Designing a nanobody against a GerMN domain-containing protein

The target is a GerMN domain-containing protein from Streptomycetaceae, possibly a single domain of it. The site lies mostly on strands, with Ile and Ala offering nonpolar surface among Thr, Gln and acidic side chains.

Target sequence: MLSLVLSPEGTIVTTAQDQTAEPSAQVAVTLDGCAKEDARAVLTALSTSFPSDRSADDLPDDDETGRPTIWTATYDVSQTLALPGPARLSEPVTVTAQGGYRAVDRLRESLAEAFAVRVVGTAAGDQEQEAQLRLDNQ

Starting nanobody: QVQLQESGGGLVQAGGSLRLSCKASGILSRMNIVTWYRQAPGKERELVALIRKFGTTHTVDSVKGRFTISRDNVQNTVYLEMNNLKPEDTAVYYCNAFDLPSGKNYWGQGTQVTVSS

Here is the predicted structure of the unmutated complex.
């Protein structure tokens, strides 16, 4: 970490941190009990910011019956590629994120650009956390 | 490297109960998500229940209240307790374990559950 040393010219430069020794920047995301369109909105927002190892098209079940399903994806949050714009949900969505503390926080911050985000539960170990996030329209 | 073996399937009459086990050769408690899936003949595989590393669970609505997923870290095993079984629960049940740091999924071979009326 560190502080920038002074510069009186007022130029502000955001620097990328060199992370050669950092723990994994992977975050596992699960969404349950939401409509396919809402899942797509959430996963699209995350994919705007972070590369994913899975897509919404990889989900094996269908909802011909209208039953809730679970969507899962994994994101590499080592760099935020872009910030998503606001997106619309038909109803609130719960997202469970598992990963390192900094990684999960970065993912939550990206979601907050697209949705109103509230933390509704946490569980934590030495180097990782599990956070339950409630997403709603801004 | 993790290898998974399911057991506990079999033939049971409707209204009966079975307990499936998913035993791992490696450290199962390190897996970020352990999931039970099922696949009936002619149908796509569907998720039934999952348990996360720190113990939170999810069970799909079609079996909620009848099926319970749990973990025994001493036995290195995840269980699916299935009560009040119905003929529509007939399927091959598969266990999957996901390790986030490696990005790897591990699958068992499946165990057959048959519910007769």
């Amino acid at each position: 970490m560190l502080s920038l040393v002074l510069s009186p010219e007022g130029t502000i430069v955001t620097t990328a941190q060199d992370q050669t020794a950092e723990p994994s920047a992977q975050v596992a995301v699960t969404l349950d009990g939401c409509a396919k369109e809402d899942a797509r909105a959430v996963l699209t927002a995350l994919s705007t910011s972070f590369p994913s190892d899975r897509s919404a098209d990889d989900l094996p079940d269908d909802d011909e019956t209208g039953r809730p399903t679970i969507w899962t994806a994994t994101y590499d949050v080592s760099q935020t590629l872009a910030l998503p714009g606001p997106a619309r949900l038909s109803e609130p969505v719960t997202v469970t994120a598992q990963g390192g503390y900094r990684a999960v926080d970065r993912l939550r911050e990206s979601l907050a650009e697209a949705f109103a985000v509230r933390v509704v539960g946490t569980a934590a170990g030495d180097q990782e956390q599990e956070a339950q996030l409630r997403l709603d329209n801004q | 490297q993790v290898q998974l073996q399911e057991s506990g399937g079999g033939l049971v009459q409707a209204g009966g109960s079975l307990r499936l086990s998913c035993k791992a050769s490696g450290i199962l408690s390190r897996m970020n998500i352990v999931t039970w899936y099922r696949q009936a003949p002619g149908k796509e595989r569907e998720l039934v229940a999952l348990i996360r590393k720190f113990g939170t669970t999810h069970t799909v609505d079609s079996v909620k209240g009848r099926f319970t997923i749990s973990r025994d870290n001493v036995q290195n095993t995840v269980y699916l307790e299935m009560n009040n079984l119905k003929p529509e629960d007939t399927a091959v049940y598969y266990c999957n374990a996901f390790d986030l740091p490696s990005g790897k999924n591990y699958w068992g071979q499946g165990t057959q559950v048959t519910v007769s009326s």

Numbering is sequential along each chain, with no antibody scheme. Every structure and outcome here is a computed prediction, not a measurement. Edits are always to the binder, and the starting nanobody is our first working design.

Problem: Could p.Phe54His, in CDR2, cost the binder some of its grip?

Solution: Yes, the predicted grip loosens greatly. Phe54 lies against the target's Ala123, Ala124, Gly125, Glu128, Gln129 and Glu130, whereas the mutant cannot be placed reliably. Histidine is probably too polar for a patch that offers methyl groups, backbone and side-chain stems.

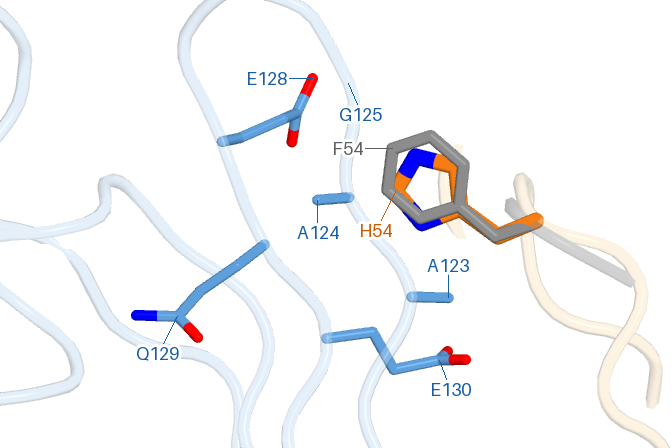
p.Phe54His overlaid on the earlier pose near Ala123 and Glu128, with the old side chain gray, the new one orange and target residues blue. Only one of the repeated predictions is pictured each time, with dashes for its possible hydrogen bonds; only those that persist from model to model count as bonds in the text.

Problem: Would p.Leu50Phe + p.Arg52Glu, both in CDR2, bind better or worse than the working design?

Solution: Worse, by prediction. Leu50 touches the target's Ile70, while Arg52 hydrogen-bonds to Thr30 and rests on Thr96, Gln98 and Glu130. The mutant has no dependable pose. Glu52 may be repelled by Glu130, though Phe50 could also contribute.

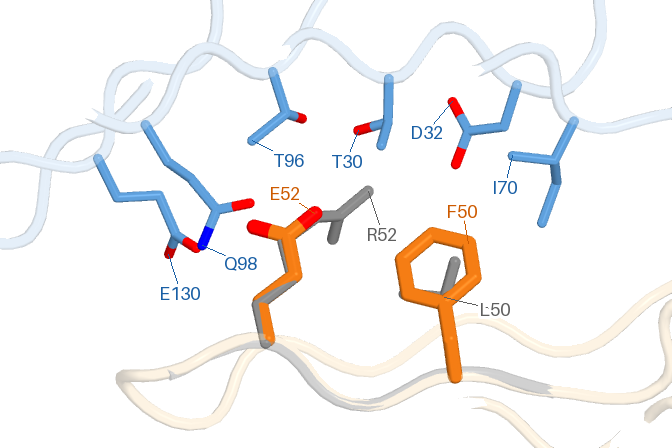
p.Leu50Phe + p.Arg52Glu overlaid on the earlier pose near target Ile70, Thr30 and Glu130.

Problem: If we make p.Arg52Phe + p.Phe54Leu, do we lose affinity?

Solution: No, predicted affinity rises greatly, and this becomes the working design. Phe52 trades the hydrogen bond for packing on the target's Thr30 and still covers Thr96, Gln98 and Glu130. Leu54 occupies the same patch as before and adds a backbone hydrogen bond to Glu130. The pose shifts: binder Leu50 leaves Ile70, and Thr56 gains a backbone bond to Glu130. CDR2 may sit more snugly, but we cannot divide the credit between the edits.

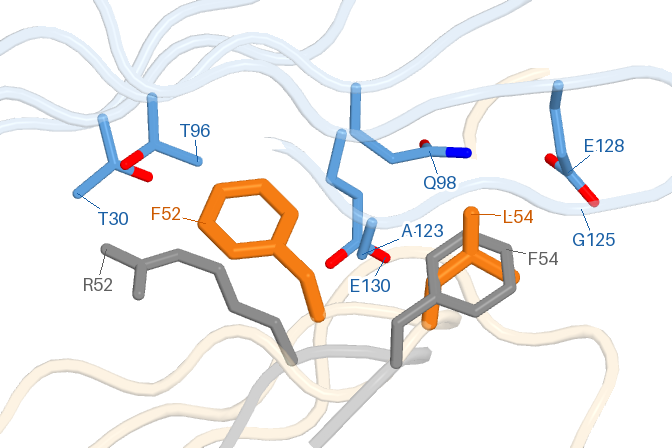
p.Arg52Phe + p.Phe54Leu beside target Thr30, Gln98, Ala123 and Glu130.

Problem: Might p.Phe52Tyr weaken the binder's hold?

Solution: No, the modelled hold tightens, and we carry Tyr52 forward in the working design. The ring keeps its packing and now hydrogen-bonds to the target's Thr30, although binder Thr56 loses touch with Gln132. The added hydroxyl likely explains the gain.

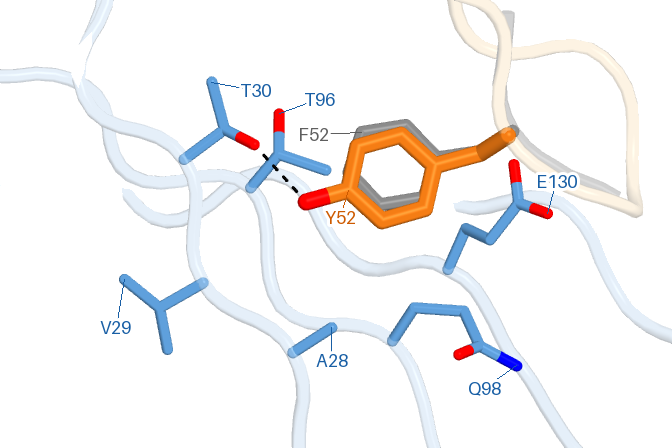
p.Phe52Tyr beside target Thr30, Thr96, Gln98 and Glu130.

Problem: How would p.Tyr52Phe + p.Gly103Arg compare with the working design?

Solution: It is predicted to bind worse. Phe52 gives up the hydrogen bond to the target's Thr30. In CDR3, Gly103 has no lasting contact, and Arg103 only grazes Gln26. The missing hydroxyl is the likelier cause, given the previous mutant.

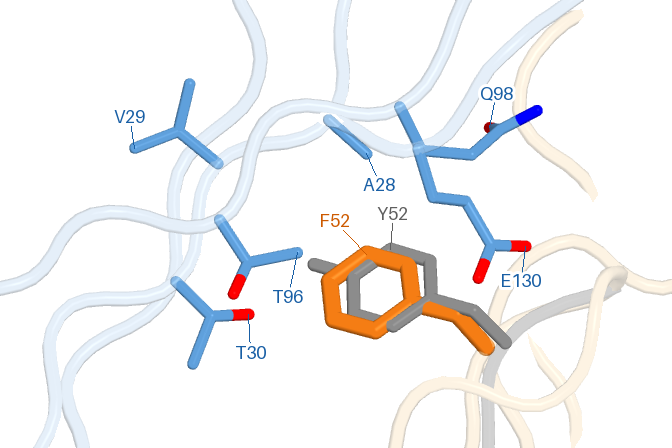
p.Tyr52Phe near target Thr30 and Gln98.

Problem: Does p.Asn32Ser + p.Gly55Asn cost us affinity?

Solution: No, predicted affinity is about the same, so the working design stands. Asn32 in CDR1 hydrogen-bonds to the target's Gln98, and the Gly55 backbone to Glu130. Both replacements merely brush those partners, suggesting that neither bond is essential.

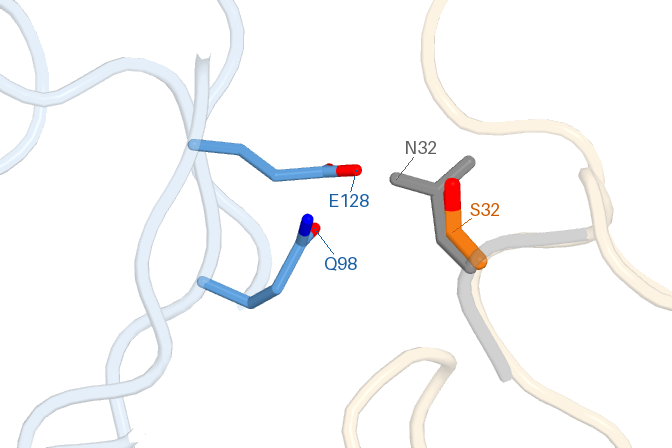
p.Asn32Ser near target Gln98 and Glu128.

Problem: Could p.Tyr52Phe + p.Ser102Arg loosen the grip?

Solution: Yes, the computed grip loosens. Position 102 in CDR3 makes no sustained contact as serine or arginine, while Phe52 again lacks the bond to the target's Thr30. A new backbone bond from binder Leu100 to Gln26 apparently fails to compensate.

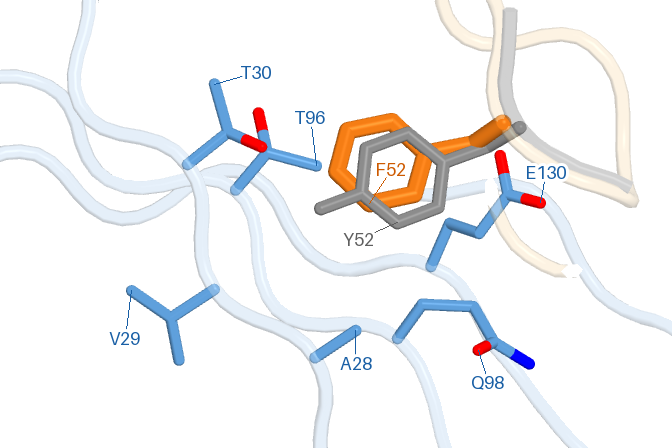
p.Tyr52Phe beside target Thr30, Thr96 and Glu130.

Problem: Would p.Leu54His + p.Leu100Ile bind better or worse than the working design?

Solution: Far worse, as predicted here. Leu54 covers the target's patch around Ala123, and Leu100 in CDR3 covers Gln26, Val27, Ala28 and Thr74. No reliable pose emerges. His54 was damaging alone earlier, so it is the main suspect, and Ile100 cannot be judged separately.

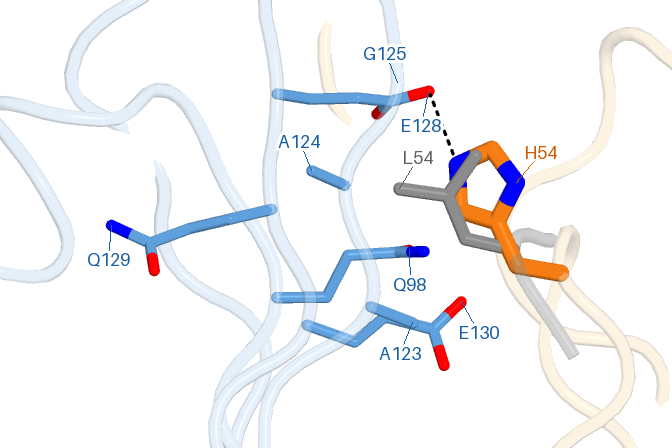
p.Leu54His near target Ala123, Gly125 and Glu130.

Problem: If we make p.Tyr52Asn + p.Leu54Tyr, do we lose affinity?

Solution: Yes, expected affinity falls steeply, and the mutant's placement is uncertain. Asparagine probably cannot span the target's Thr30, Thr96, Gln98 and Glu130 as the ring does. Tyr54 adds bulk and a hydroxyl where leucine packs. Either edit could be responsible.

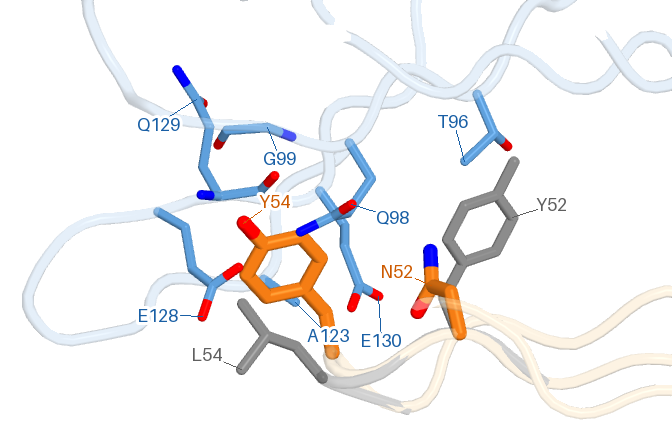
p.Tyr52Asn + p.Leu54Tyr overlaid on the earlier pose near target Gln98, Ala123 and Glu130.

Problem: Could p.His58Pro, in CDR2, cost the binder some grip?

Solution: Yes, much of the predicted grip goes. In the working design, His58 lies against the target's Thr30, Asp32 and Ile70 and hydrogen-bonds to Asp32 and Thr96. Pro58 keeps only packing on Asp32, and the pose moves. Proline cannot donate hydrogen bonds, and it may also distort the binder's backbone.

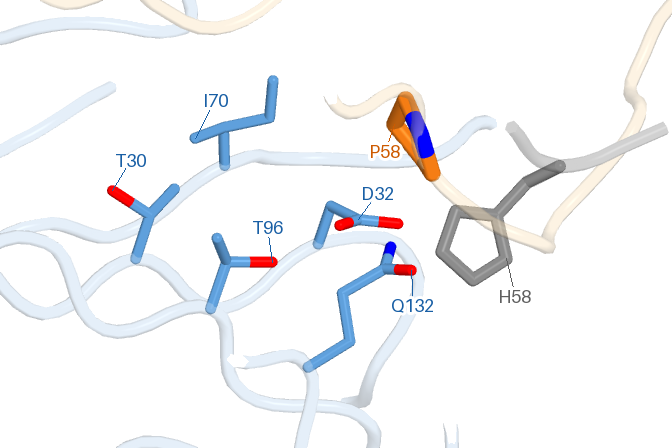
p.His58Pro beside target Thr30, Asp32, Ile70 and Thr96.

Problem: Is p.Phe98Trp, in CDR3, a better or worse binder than the working design?

Solution: Worse, in the prediction. Both rings rest on the target's Thr74, so the larger indole finds no new partner. The contacts do not explain the loss.

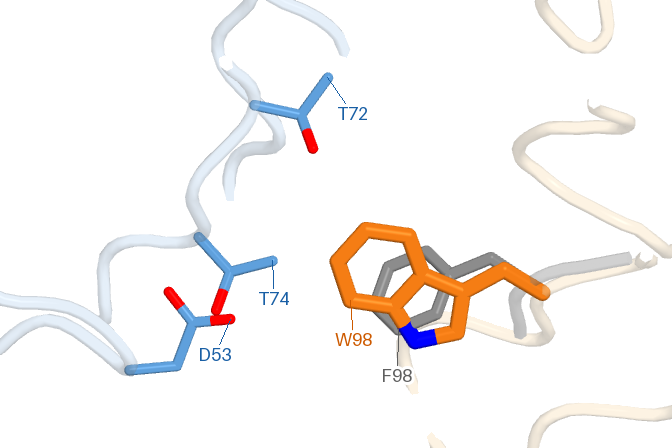
p.Phe98Trp near target Thr72 and Thr74.

Problem: Do we give up affinity with p.Thr56Ser + p.Thr59Lys, both in CDR2?

Solution: No, modelled affinity holds about level. Ser56 keeps the backbone and side-chain bonds to the target's Glu130 and adds one to Gln132, without evident benefit. Position 59 only skims Asp32 and Ile70 with either residue. Neither edit is carried forward.

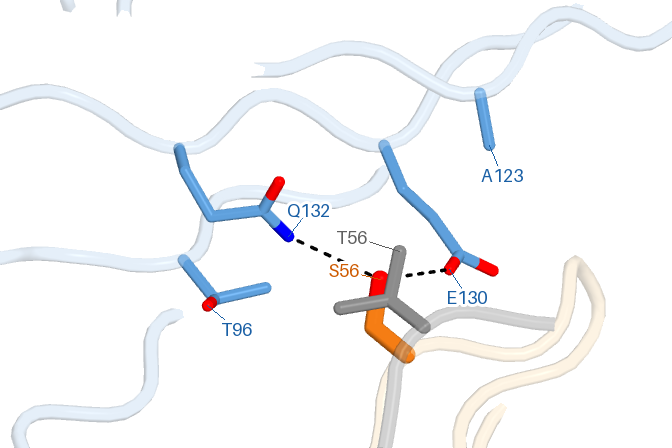
p.Thr56Ser near target Glu130 and Gln132.

Problem: Might p.Thr56Ala weaken the hold?

Solution: No, the predicted hold stays much as before. Alanine loses the side-chain hydrogen bond to the target's Glu130 but keeps the backbone one. The hydroxyl seems dispensable, perhaps because water serves the glutamate equally well. The working design keeps Thr56.

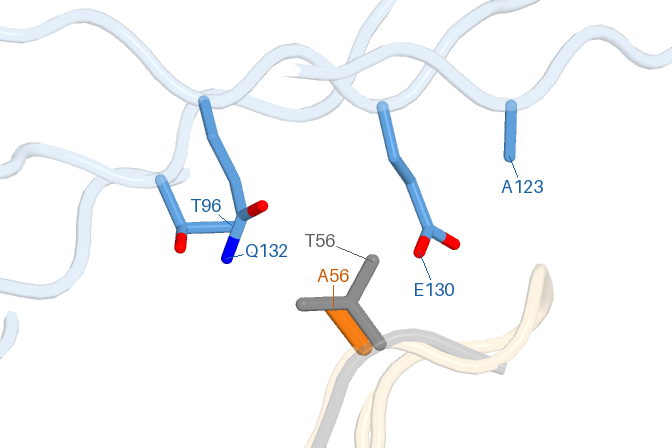
p.Thr56Ala near target Thr96 and Glu130.

Problem: Would p.Tyr52Arg + p.Gly55Leu bind better or worse than the working design?

Solution: Far worse, by computation. Arg52 still touches the target's Thr96, Gln98 and Glu130 but misses Thr30, and Leu55 loses the backbone bond to Glu130. The pose shifts, drawing binder His58 off Thr30 and Thr96. Losing the ring probably matters, though leucine may also strain a turn suited to glycine.

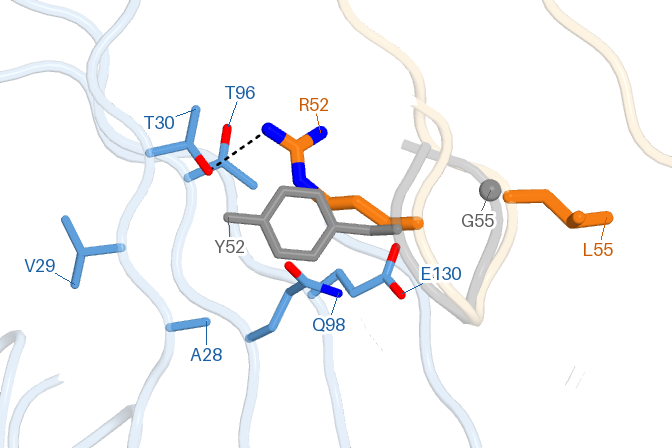
p.Tyr52Arg + p.Gly55Leu near target Thr30, Gln98 and Glu130.

Problem: If we make p.Leu54Asp + p.Gly55Asp, does affinity drop?

Solution: Yes, predicted affinity drops sharply, leaving no trustworthy pose. Both original residues bond to the target's Glu130 through their backbones, and Leu54 also packs on Glu128. Aspartates here probably repel those glutamates while removing leucine's nonpolar surface.

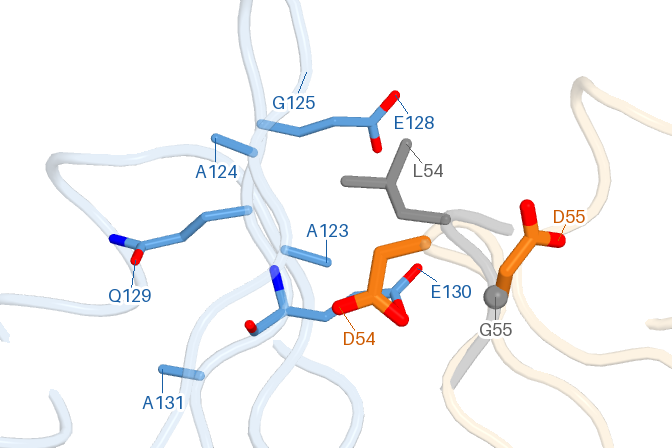
p.Leu54Asp + p.Gly55Asp overlaid on the earlier pose near target Glu128 and Glu130.

Problem: Could p.Leu100Trp cost the binder some of its grip?

Solution: Yes, the modelled grip loosens. Trp100 leaves the target's Gln26, Val27, Ala28 and Thr74 for Ser24, Gln98, Gly99, Gly100, Gln127 and Glu128. Binder Asn32, Lys53 and Gly55 also lose contacts. Tryptophan seems too large for leucine's place, and touching more residues does not make up for it.

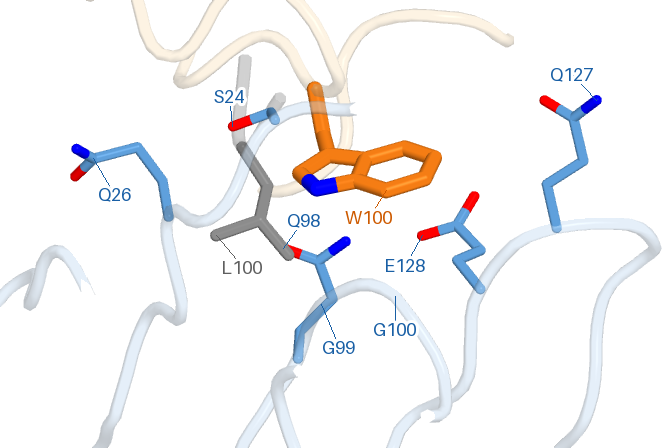
p.Leu100Trp near target Ser24, Gln98 and Glu128, with the old binder overlaid on the new pose.

Problem: Would p.Ser102Gln bind better or worse than the working design?

Solution: Neither; predicted binding is about the same. Serine has no stable partner, and glutamine only brushes the target's Val13, as befits a position on the fringe of the interface. We keep Ser102.

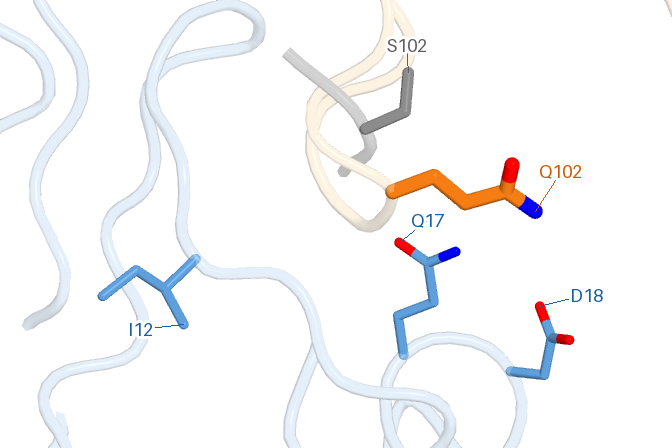
p.Ser102Gln near target Ile12, Gln17 and Asp18.

The best design overall is the fourth mutant, which differs from the start by p.Arg52Tyr + p.Phe54Leu. It is predicted to bind far better than the starting nanobody, with a confidently modelled interface.

Final sequence: QVQLQESGGGLVQAGGSLRLSCKASGILSRMNIVTWYRQAPGKERELVALIYKLGTTHTVDSVKGRFTISRDNVQNTVYLEMNNLKPEDTAVYYCNAFDLPSGKNYWGQGTQVTVSS

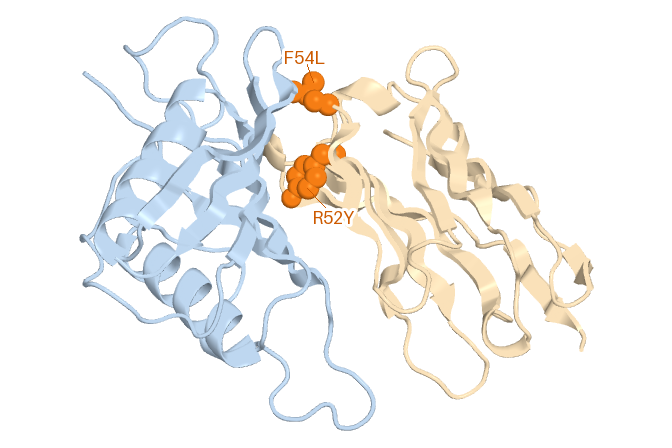
The final complex, with the target pale blue, the binder pale orange and the changed side chains as orange spheres.

So what does this target want? The predictions favor an interface carried by the binder's CDR2. Position 52 does best with tyrosine, whose ring covers the target's Thr30, Thr96, Gln98 and Glu130 while its hydroxyl bonds to Thr30. Position 54 favors a nonpolar side chain, leucine in the best design, against Ala123 to Gly125 and Glu128 to Glu130. His58 supplies packing and hydrogen bonds around Asp32 and Thr96. In CDR3, Phe98 and Leu100 each do better than tryptophan. Binder positions 32, 56, 59 and 102 appear tolerant of the modest changes tried.

The predictions argue against histidine at 54 and proline at 58. With less certainty, because those edits came in pairs, they also disfavor short polar residues at 52, tyrosine at 54, and acidic side chains facing the target's Glu128 and Glu130.